Student: The target is a surface antigen domain-containing protein from Hyphomicrobiaceae.

Target sequence: MAEESGAEEVAAVTTGHEPQGLNALKSSLEQSDRAVALQALQMALTELGDGVTLVWRRPASKLAGRIKPVSAFRDDQGRICRHVLYSLALGTYEKKIEGVACREENGHWAIAG

Starting nanobody, numbered sequentially: DVQLVESGGGLVQPGGSLRLSCAASGRTSSIYTMGWFRQAPGKEREFVVAIAGNGITLDAVSLEGRFTISRDNAKNTVYLQINSLRPEDTAVYYCASKLYGSSGRRSISDAFDYWGQGTLVTVSS

Modelled complex:
Amino acid sequence: MAEESGAEEVAAVTTGHEPQGLNALKSSLEQSDRAVALQALQMALTELGDGVTLVWRRPASKLAGRIKPVSAFRDDQGRICRHVLYSLALGTYEKKIEGVACREENGHWAIAG
Amino acid sequence: DVQLVESGGGLVQPGGSLRLSCAASGRTSSIYTMGWFRQAPGKEREFVVAIAGNGITLDAVSLEGRFTISRDNAKNTVYLQINSLRPEDTAVYYCASKLYGSSGRRSISDAFDYWGQGTLVTVSS
């Protein structure tokens, strides 16, 4: 159950372009991949400094996701936000997405735009 | 209701290798992801690597691929292989697990539900 909610948040961050990019990313991932990709995003935004990349990989395939936080700022409401780069690669094919996520009071990172 | 026990830490020389183990017991069928963090003296705890039940691995690129995780589902055990050890790898290494259904916490440590006691790795000549 938490994985479904989390998968939507990961897809939103990874699109950079609101709903259409989100749907395309979600349709290209298996449900279990979405759950891991979300946990990876939360880990990267929480634990990594700017410029550090977290990678997740599916074994026995060339599918990989890369998550790099690139800057941090506070928005007008005082939330800590981070600009993040996300890429999904399959062999030589790669899709890159930019997004912004902000940290809520419970410590969870949510898409801000 | 999950217990994690790390082992395999010790004193090693620079350039050497070490394999850490983390055995899980209790409600192990509920475990979704297992992973490793480390905390060097005077530093904040940092993420190293994790593996999900479907075999997907997560790793921090800054560690230059020297840290590899594997999982033995029959033994409910994950291993951390550390190669080309350097003095800056000296730290207490913690195993952590995330169960299905857990969500929404104030930090990454809250995103993992259970933690081991840690095993010390010391790299010195």

Tutor: All the structures and changes in binding we discuss are computed, not measured.

Student: What does D59V/G101Y do to the nanobody?

Tutor: It is predicted to boost binding, and becomes the best design so far. In CDR2, V59 keeps the backbone hydrogen bond to target V55, while CDR3 position 101 makes no lasting contact either way. Binder N54 now packs against target S32, and binder E64 gains a salt bridge to target R57. Removing a nearby negative charge may favor that bridge, though neither mutation is tested alone.

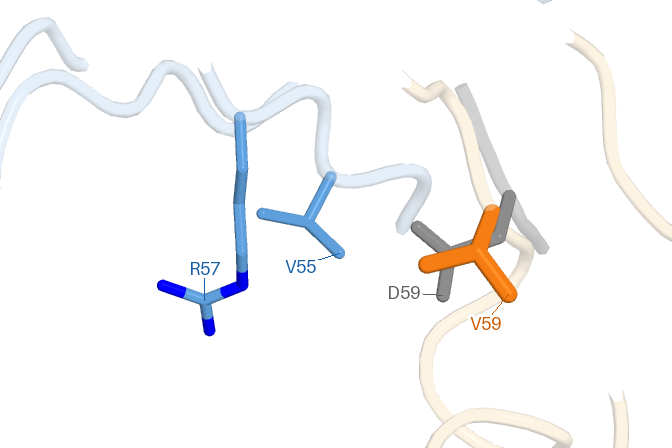
Binder D59V beside target V55 and R57, with the old side chain gray, the new one orange and target residues blue. Here and below, any dashes link polar atoms that lie close in one sampled model; the description keeps to bonds found in a majority of the models.

Student: With those carried forward, what about N54F/F112Y?

Tutor: The modelled interaction gets much weaker. Binder N54 in CDR2 had hydrogen-bonded to target S32, and F112 in CDR3 lay against target M43. The mutant has no reliable placement on the target, so its contacts cannot be read.

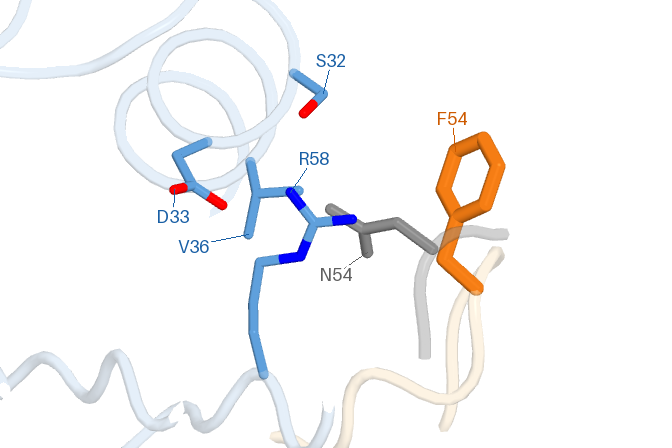
Binder N54F with target S32, D33, V36 and R58.

Student: And N54T/V59F?

Tutor: The pair is predicted to be tolerated, without real gain, so it is not kept. T54 only grazes target S32 and V36. F59 retains the backbone bond and adds packing against target V55 and R57. Either these effects cancel or neither matters much.

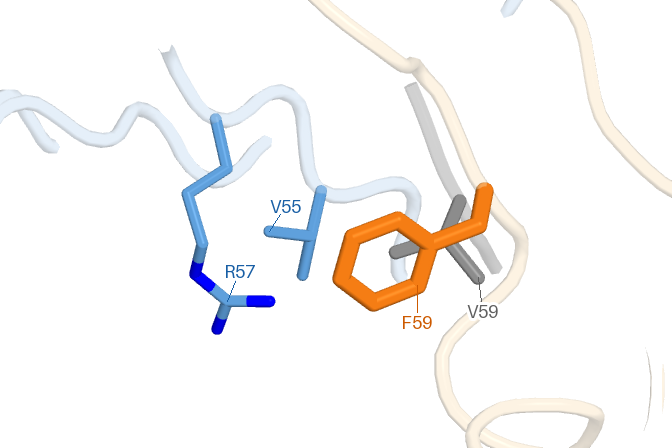
Binder V59F with target V55 and R57.

Student: How does N54S/S109A fare?

Tutor: It is expected to be a weaker binder. S54 lets go of target S32, and binder I56 leaves target D33. In CDR3, A109 only brushes the target, much as serine did. A looser CDR2 may be the cost.

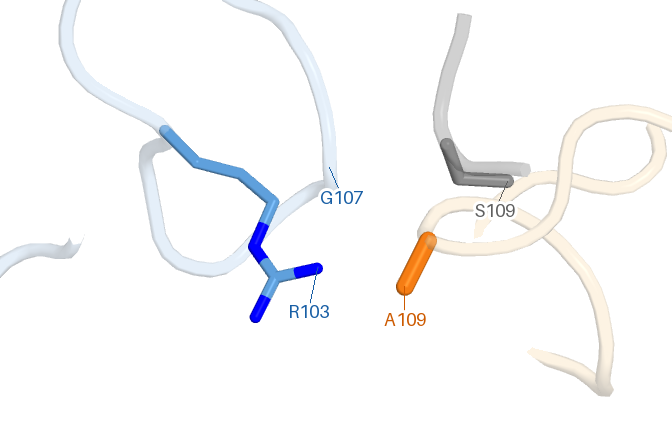
Binder S109A near target R103 and G107, with the old binder laid onto the new pose.

Student: What happens with Y32W/T57D?

Tutor: The modelled interface deteriorates sharply, and no dependable pose emerges. Binder Y32 in CDR1 had rested on target V36, and T57 in CDR2 paired its backbone with target R57. Aspartate generally suits strand pairing poorly, but the larger tryptophan could also be responsible.

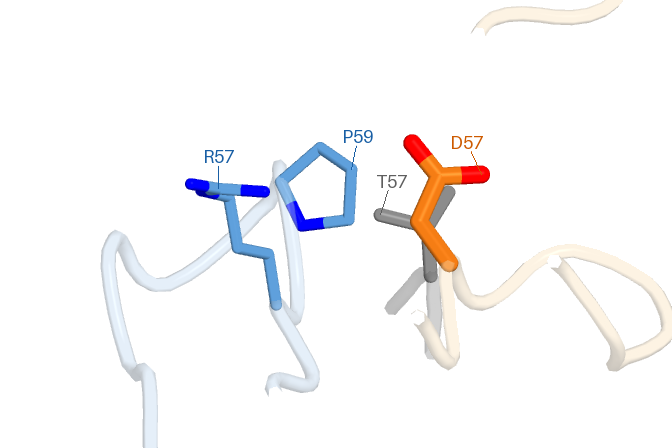
Binder T57D with target R57 and P59.

Student: Suppose we take N54Q/T57L.

Tutor: That is predicted to diminish binding. L57 keeps the backbone bond, but the longer Q54 hydrogen-bonds to target R58 instead of S32. The nanobody shifts, and its I56 loses contact with target R57, so the new bond may come with a poorer fit.

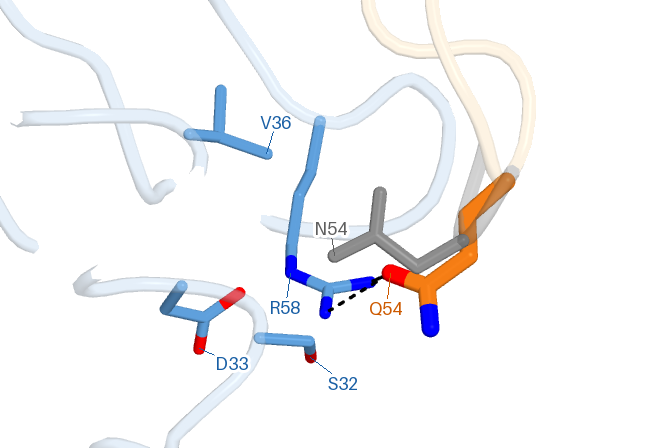
Binder N54Q with target S32, D33, V36 and R58.

Student: What about two serines, Y32S/N54S?

Tutor: They are predicted to be very damaging, leaving no trustworthy pose. Shortening both side chains plausibly removes support at neighboring sites, since binder Y32 had packed against target V36 and binder N54 against target S32.

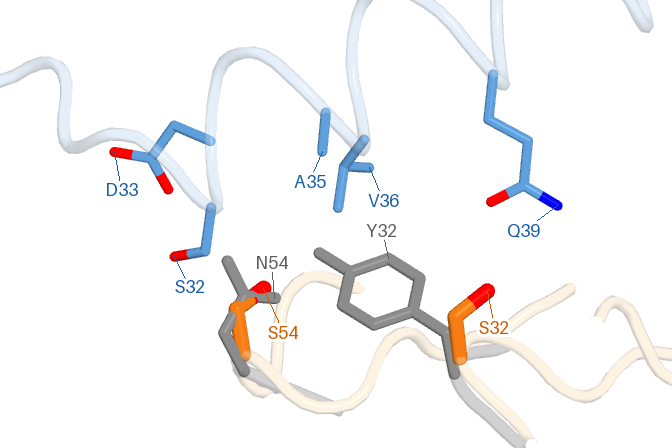
Binder Y32S/N54S near target S32, V36 and Q39, with the mutant laid onto the earlier pose.

Student: And K98R/S109F, both in CDR3?

Tutor: This mutant is expected to be a far weaker binder. K98 had packed against target Q39, which arginine hardly reaches. F109 finds target Q42 and H108, but CDR2 loses its contacts with target S32 and D33. New packing in one loop may disturb another.

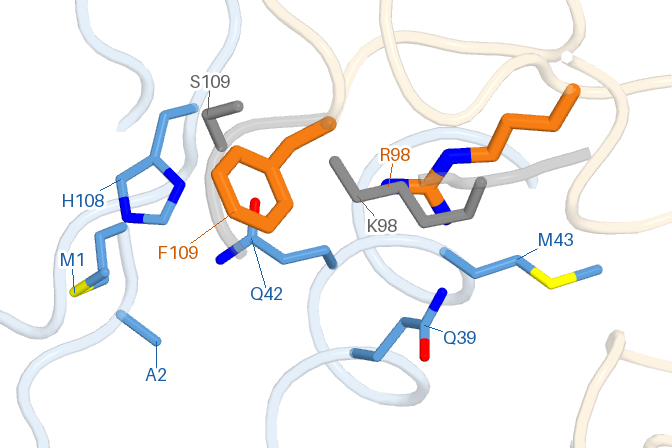
Binder K98R/S109F with target Q39, Q42, M43 and H108.

Student: What does I56D/S109L give?

Tutor: A much weaker modelled interaction. In CDR2, I56 had touched target D33, V36, W56, R57 and R58. Aspartate keeps V36 and R58, forming a salt bridge with the latter, while L109 just skims target T46. Despite gains at binder Y32 and V59, binder N54 leaves target S32 and binder K98 leaves target Q39. The two mutations cannot be separated here.

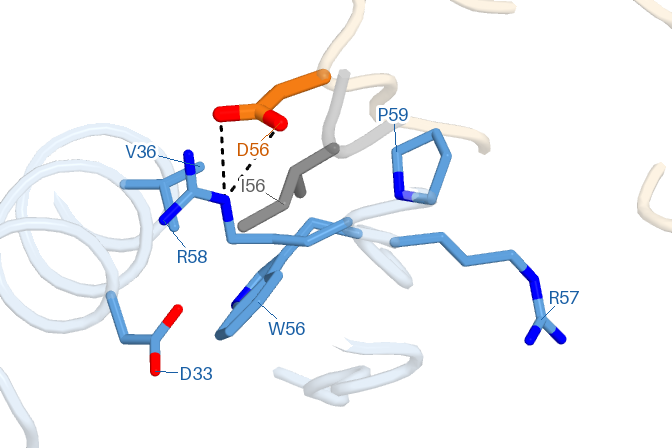
Binder I56D with target D33, V36, W56, R57 and R58.

Student: How about G55A/I108F?

Tutor: The modelled interface deteriorates. A55 in CDR2 settles against target P59, while F108 in CDR3 trades faint contacts with target Q42 and H108 for one with R103. The pose moves, breaking the salt bridge from binder R45 to target E47 and the bond from binder N54 to target S32. Those losses may outweigh the added packing.

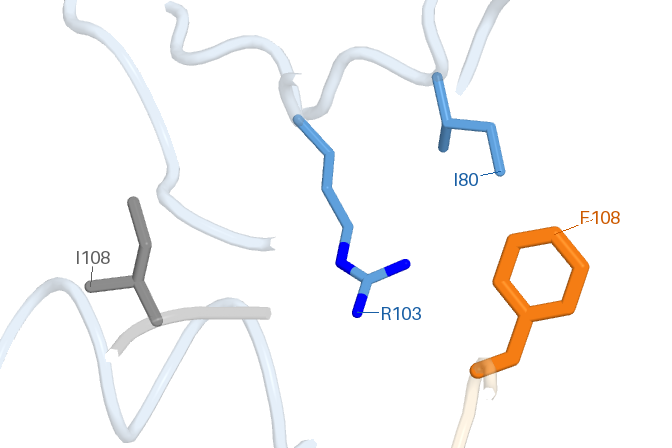
Binder I108F near target I80 and R103, with the old binder laid onto the new pose.

Student: What comes of L58F/Y100R?

Tutor: It is predicted to boost binding greatly, making it the best design so far. In CDR2, F58 keeps leucine's contacts with target A40, M43 and W56 and exchanges V36 for L54. An aromatic ring plausibly fills this hydrophobic patch between helix and strand better. Binder N54 also moves its hydrogen bond to target Q39. CDR3 position 100 has no persistent contact before or after, though an indirect contribution remains possible.

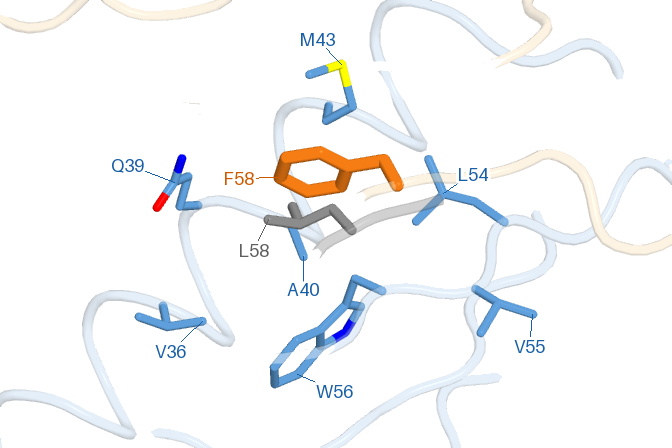
Binder L58F with target V36, A40, M43, L54 and W56.

Student: Building on that design, what of A50H/I108G?

Tutor: The modelled interaction weakens drastically, with no credible pose. Binder A50 in CDR2 had lightly touched target M43, and binder I108 target G107. Histidine may crowd the methionine, or glycine may loosen CDR3.

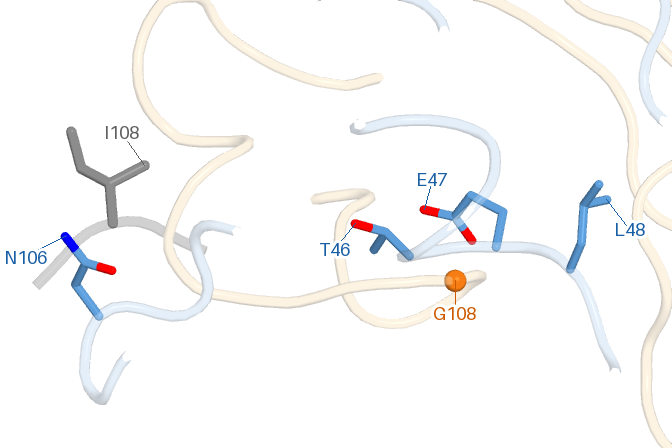
Binder I108G near target T46, E47, L48 and N106, with the mutant laid onto the earlier pose.

Student: And G55F/R106S?

Tutor: It is predicted to be highly damaging. F55 leans on target P59, which glycine only grazed, and S106 in CDR3 loses a faint contact with target N106. Binder N54 drops its bond to target Q39, and binder I56 leaves target W56 and R57, suggesting that CDR2 sits less well.

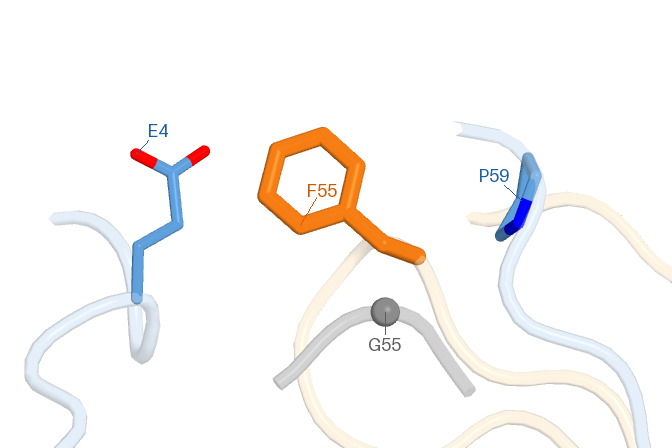
Binder G55F near target E4 and P59, with the old binder laid onto the new pose.

Student: What about N54D/F112Y?

Tutor: That is expected to be a weaker binder. D54 gives up the bond to target Q39, and Y112 keeps target E47 but loses M43. Binder I56 again withdraws from target W56 and R57. Both mutants carrying F112Y fare worse, but both also alter position 54, so the cause stays open.

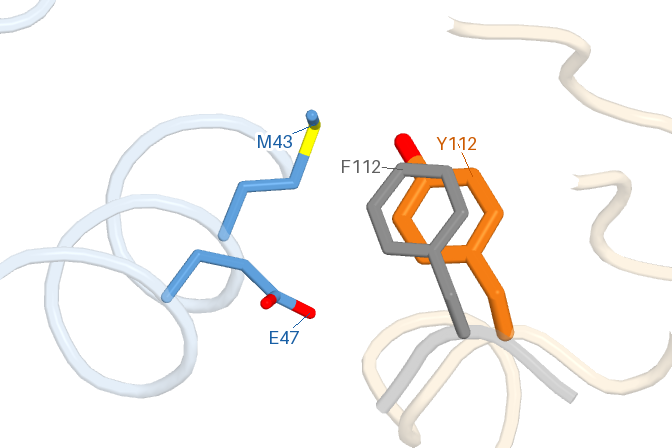
Binder F112Y with target M43 and E47.

Student: How does A52N/I56D do?

Tutor: The modelled interface improves, and this becomes the best design so far. In CDR2, N52 hydrogen-bonds to target Q39, which alanine scarcely reached. Binder T33 bonds to Q39 too, while binder N54 releases it. D56 trades packing on target W56 and R57 for a salt bridge with R58. The same bridge appeared in the much poorer I56D/S109L, so its value seems to depend on the accompanying mutations.

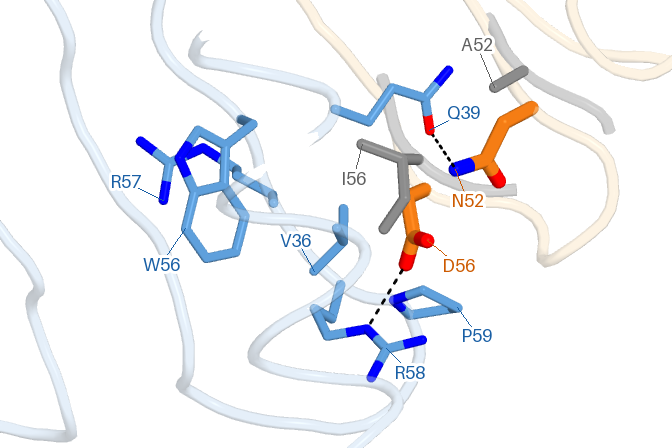
Binder A52N/I56D with target V36, Q39, W56, R57 and R58.

Student: From there, what does T57A/F58Y do?

Tutor: It is predicted to diminish binding. A57 preserves the backbone bond. Y58 retains the ring's packing and adds a hydrogen bond to target Q39, but binder N52 loses its own. The hydroxyl may merely displace a good partner, although the alanine could also contribute.

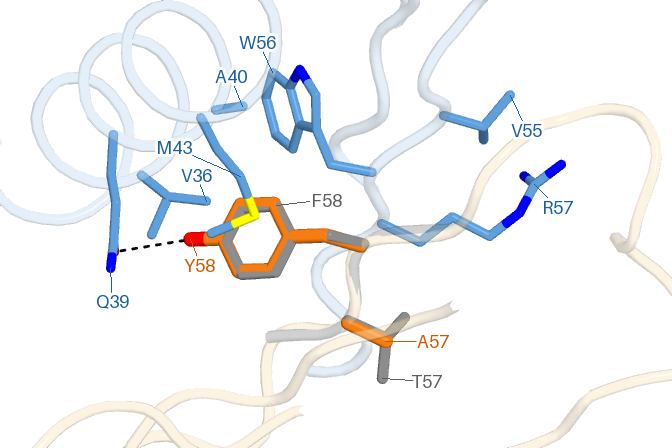
Binder T57A/F58Y with target Q39, A40, M43, W56 and R57.

Student: And G55L/S107Y?

Tutor: Predicted binding is essentially unchanged. L55 grazes target P59 as glycine did, and Y107 in CDR3 packs against target N106, which serine only brushed. Position 55 can apparently hold a sizeable side chain, so bulk alone does not explain the earlier losses there.

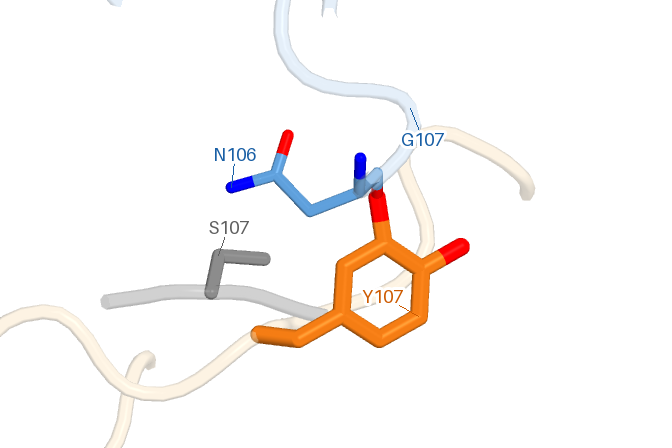
Binder S107Y with target N106 and G107.

Student: What about Y32F/G55N?

Tutor: The modelled interaction is about as strong as before. F32 swaps a marginal contact with target Q39 for packing on E4, and N55 rests against target P59. These seem to be peripheral contacts worth little.

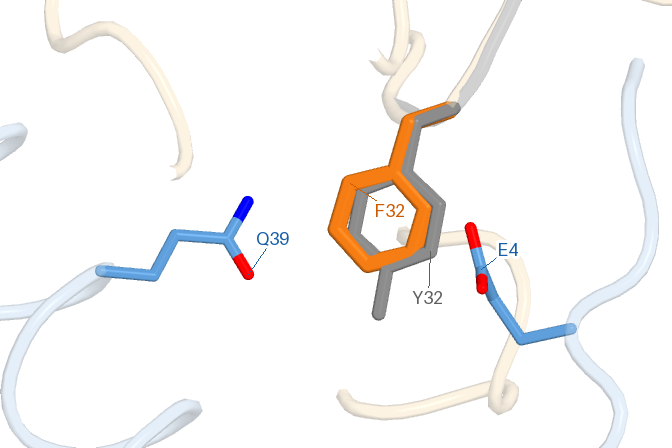
Binder Y32F near target E4 and Q39, with the old binder laid onto the new pose.

Student: And T33Y/T57R?

Tutor: It is predicted to be tolerated, with no clear benefit. In CDR1, Y33 replaces a hydrogen bond to target Q39 with packing on Q39 and M43, perhaps an even trade. The binder's new arginine keeps the backbone bond to target R57, as leucine and alanine did.

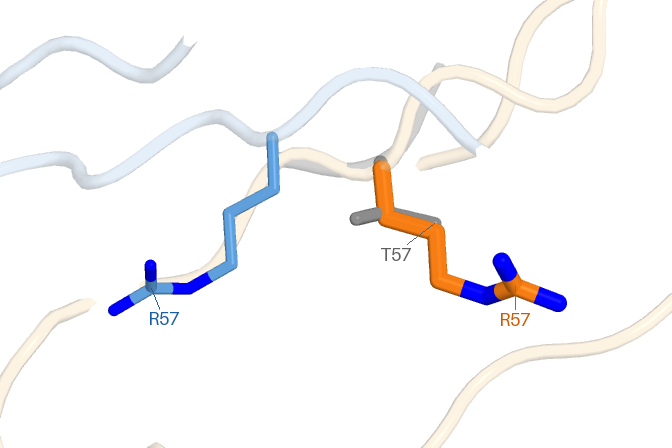
Binder T57R with target R57.

Student: Which design comes out best overall?

Tutor: The one carrying A52N/I56D/L58F/D59V/Y100R/G101Y. It is expected to be a much stronger binder than the start, and its interface is modelled with confidence.

Its sequence: DVQLVESGGGLVQPGGSLRLSCAASGRTSSIYTMGWFRQAPGKEREFVVAINGNGDTFVAVSLEGRFTISRDNAKNTVYLQINSLRPEDTAVYYCASKLRYSSGRRSISDAFDYWGQGTLVTVSS

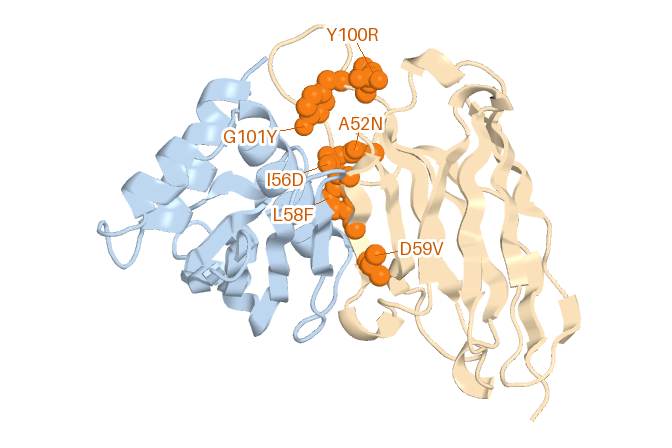
The whole final complex, with the target pale blue, the binder pale orange and side chains that differ from the start as orange spheres.

Student: So what does this target want from a binder?

Tutor: The predictions favor an interface carried by CDR2 and nearby framework. Binder positions 57, 59 and 61 pair their backbones with target R57, V55 and T53. Position 57 accepts threonine or arginine, and 59 valine or phenylalanine.

At the center, they favor phenylalanine at binder 58, against target V36, A40, M43, L54 and W56. Binder F47 and a small A50 help cover target M43, and binder F37 meets target E47. Around that core, binder T33 and N52 offer short polar side chains to target Q39, while acidic D56 and E64 meet target R58 and R57. Since the gains come from paired mutations, each residue's share is an inference.

The predictions discourage changes that unsettle CDR2 or compete with its bond to target Q39. Histidine at binder 50, aspartate at 57, tyrosine at 58 or 112, and replacements at 108 or 109 appear only in poorer mutants, though always alongside another mutation. Extra packing at the rim, on target P59 or N106, brings no predicted gain.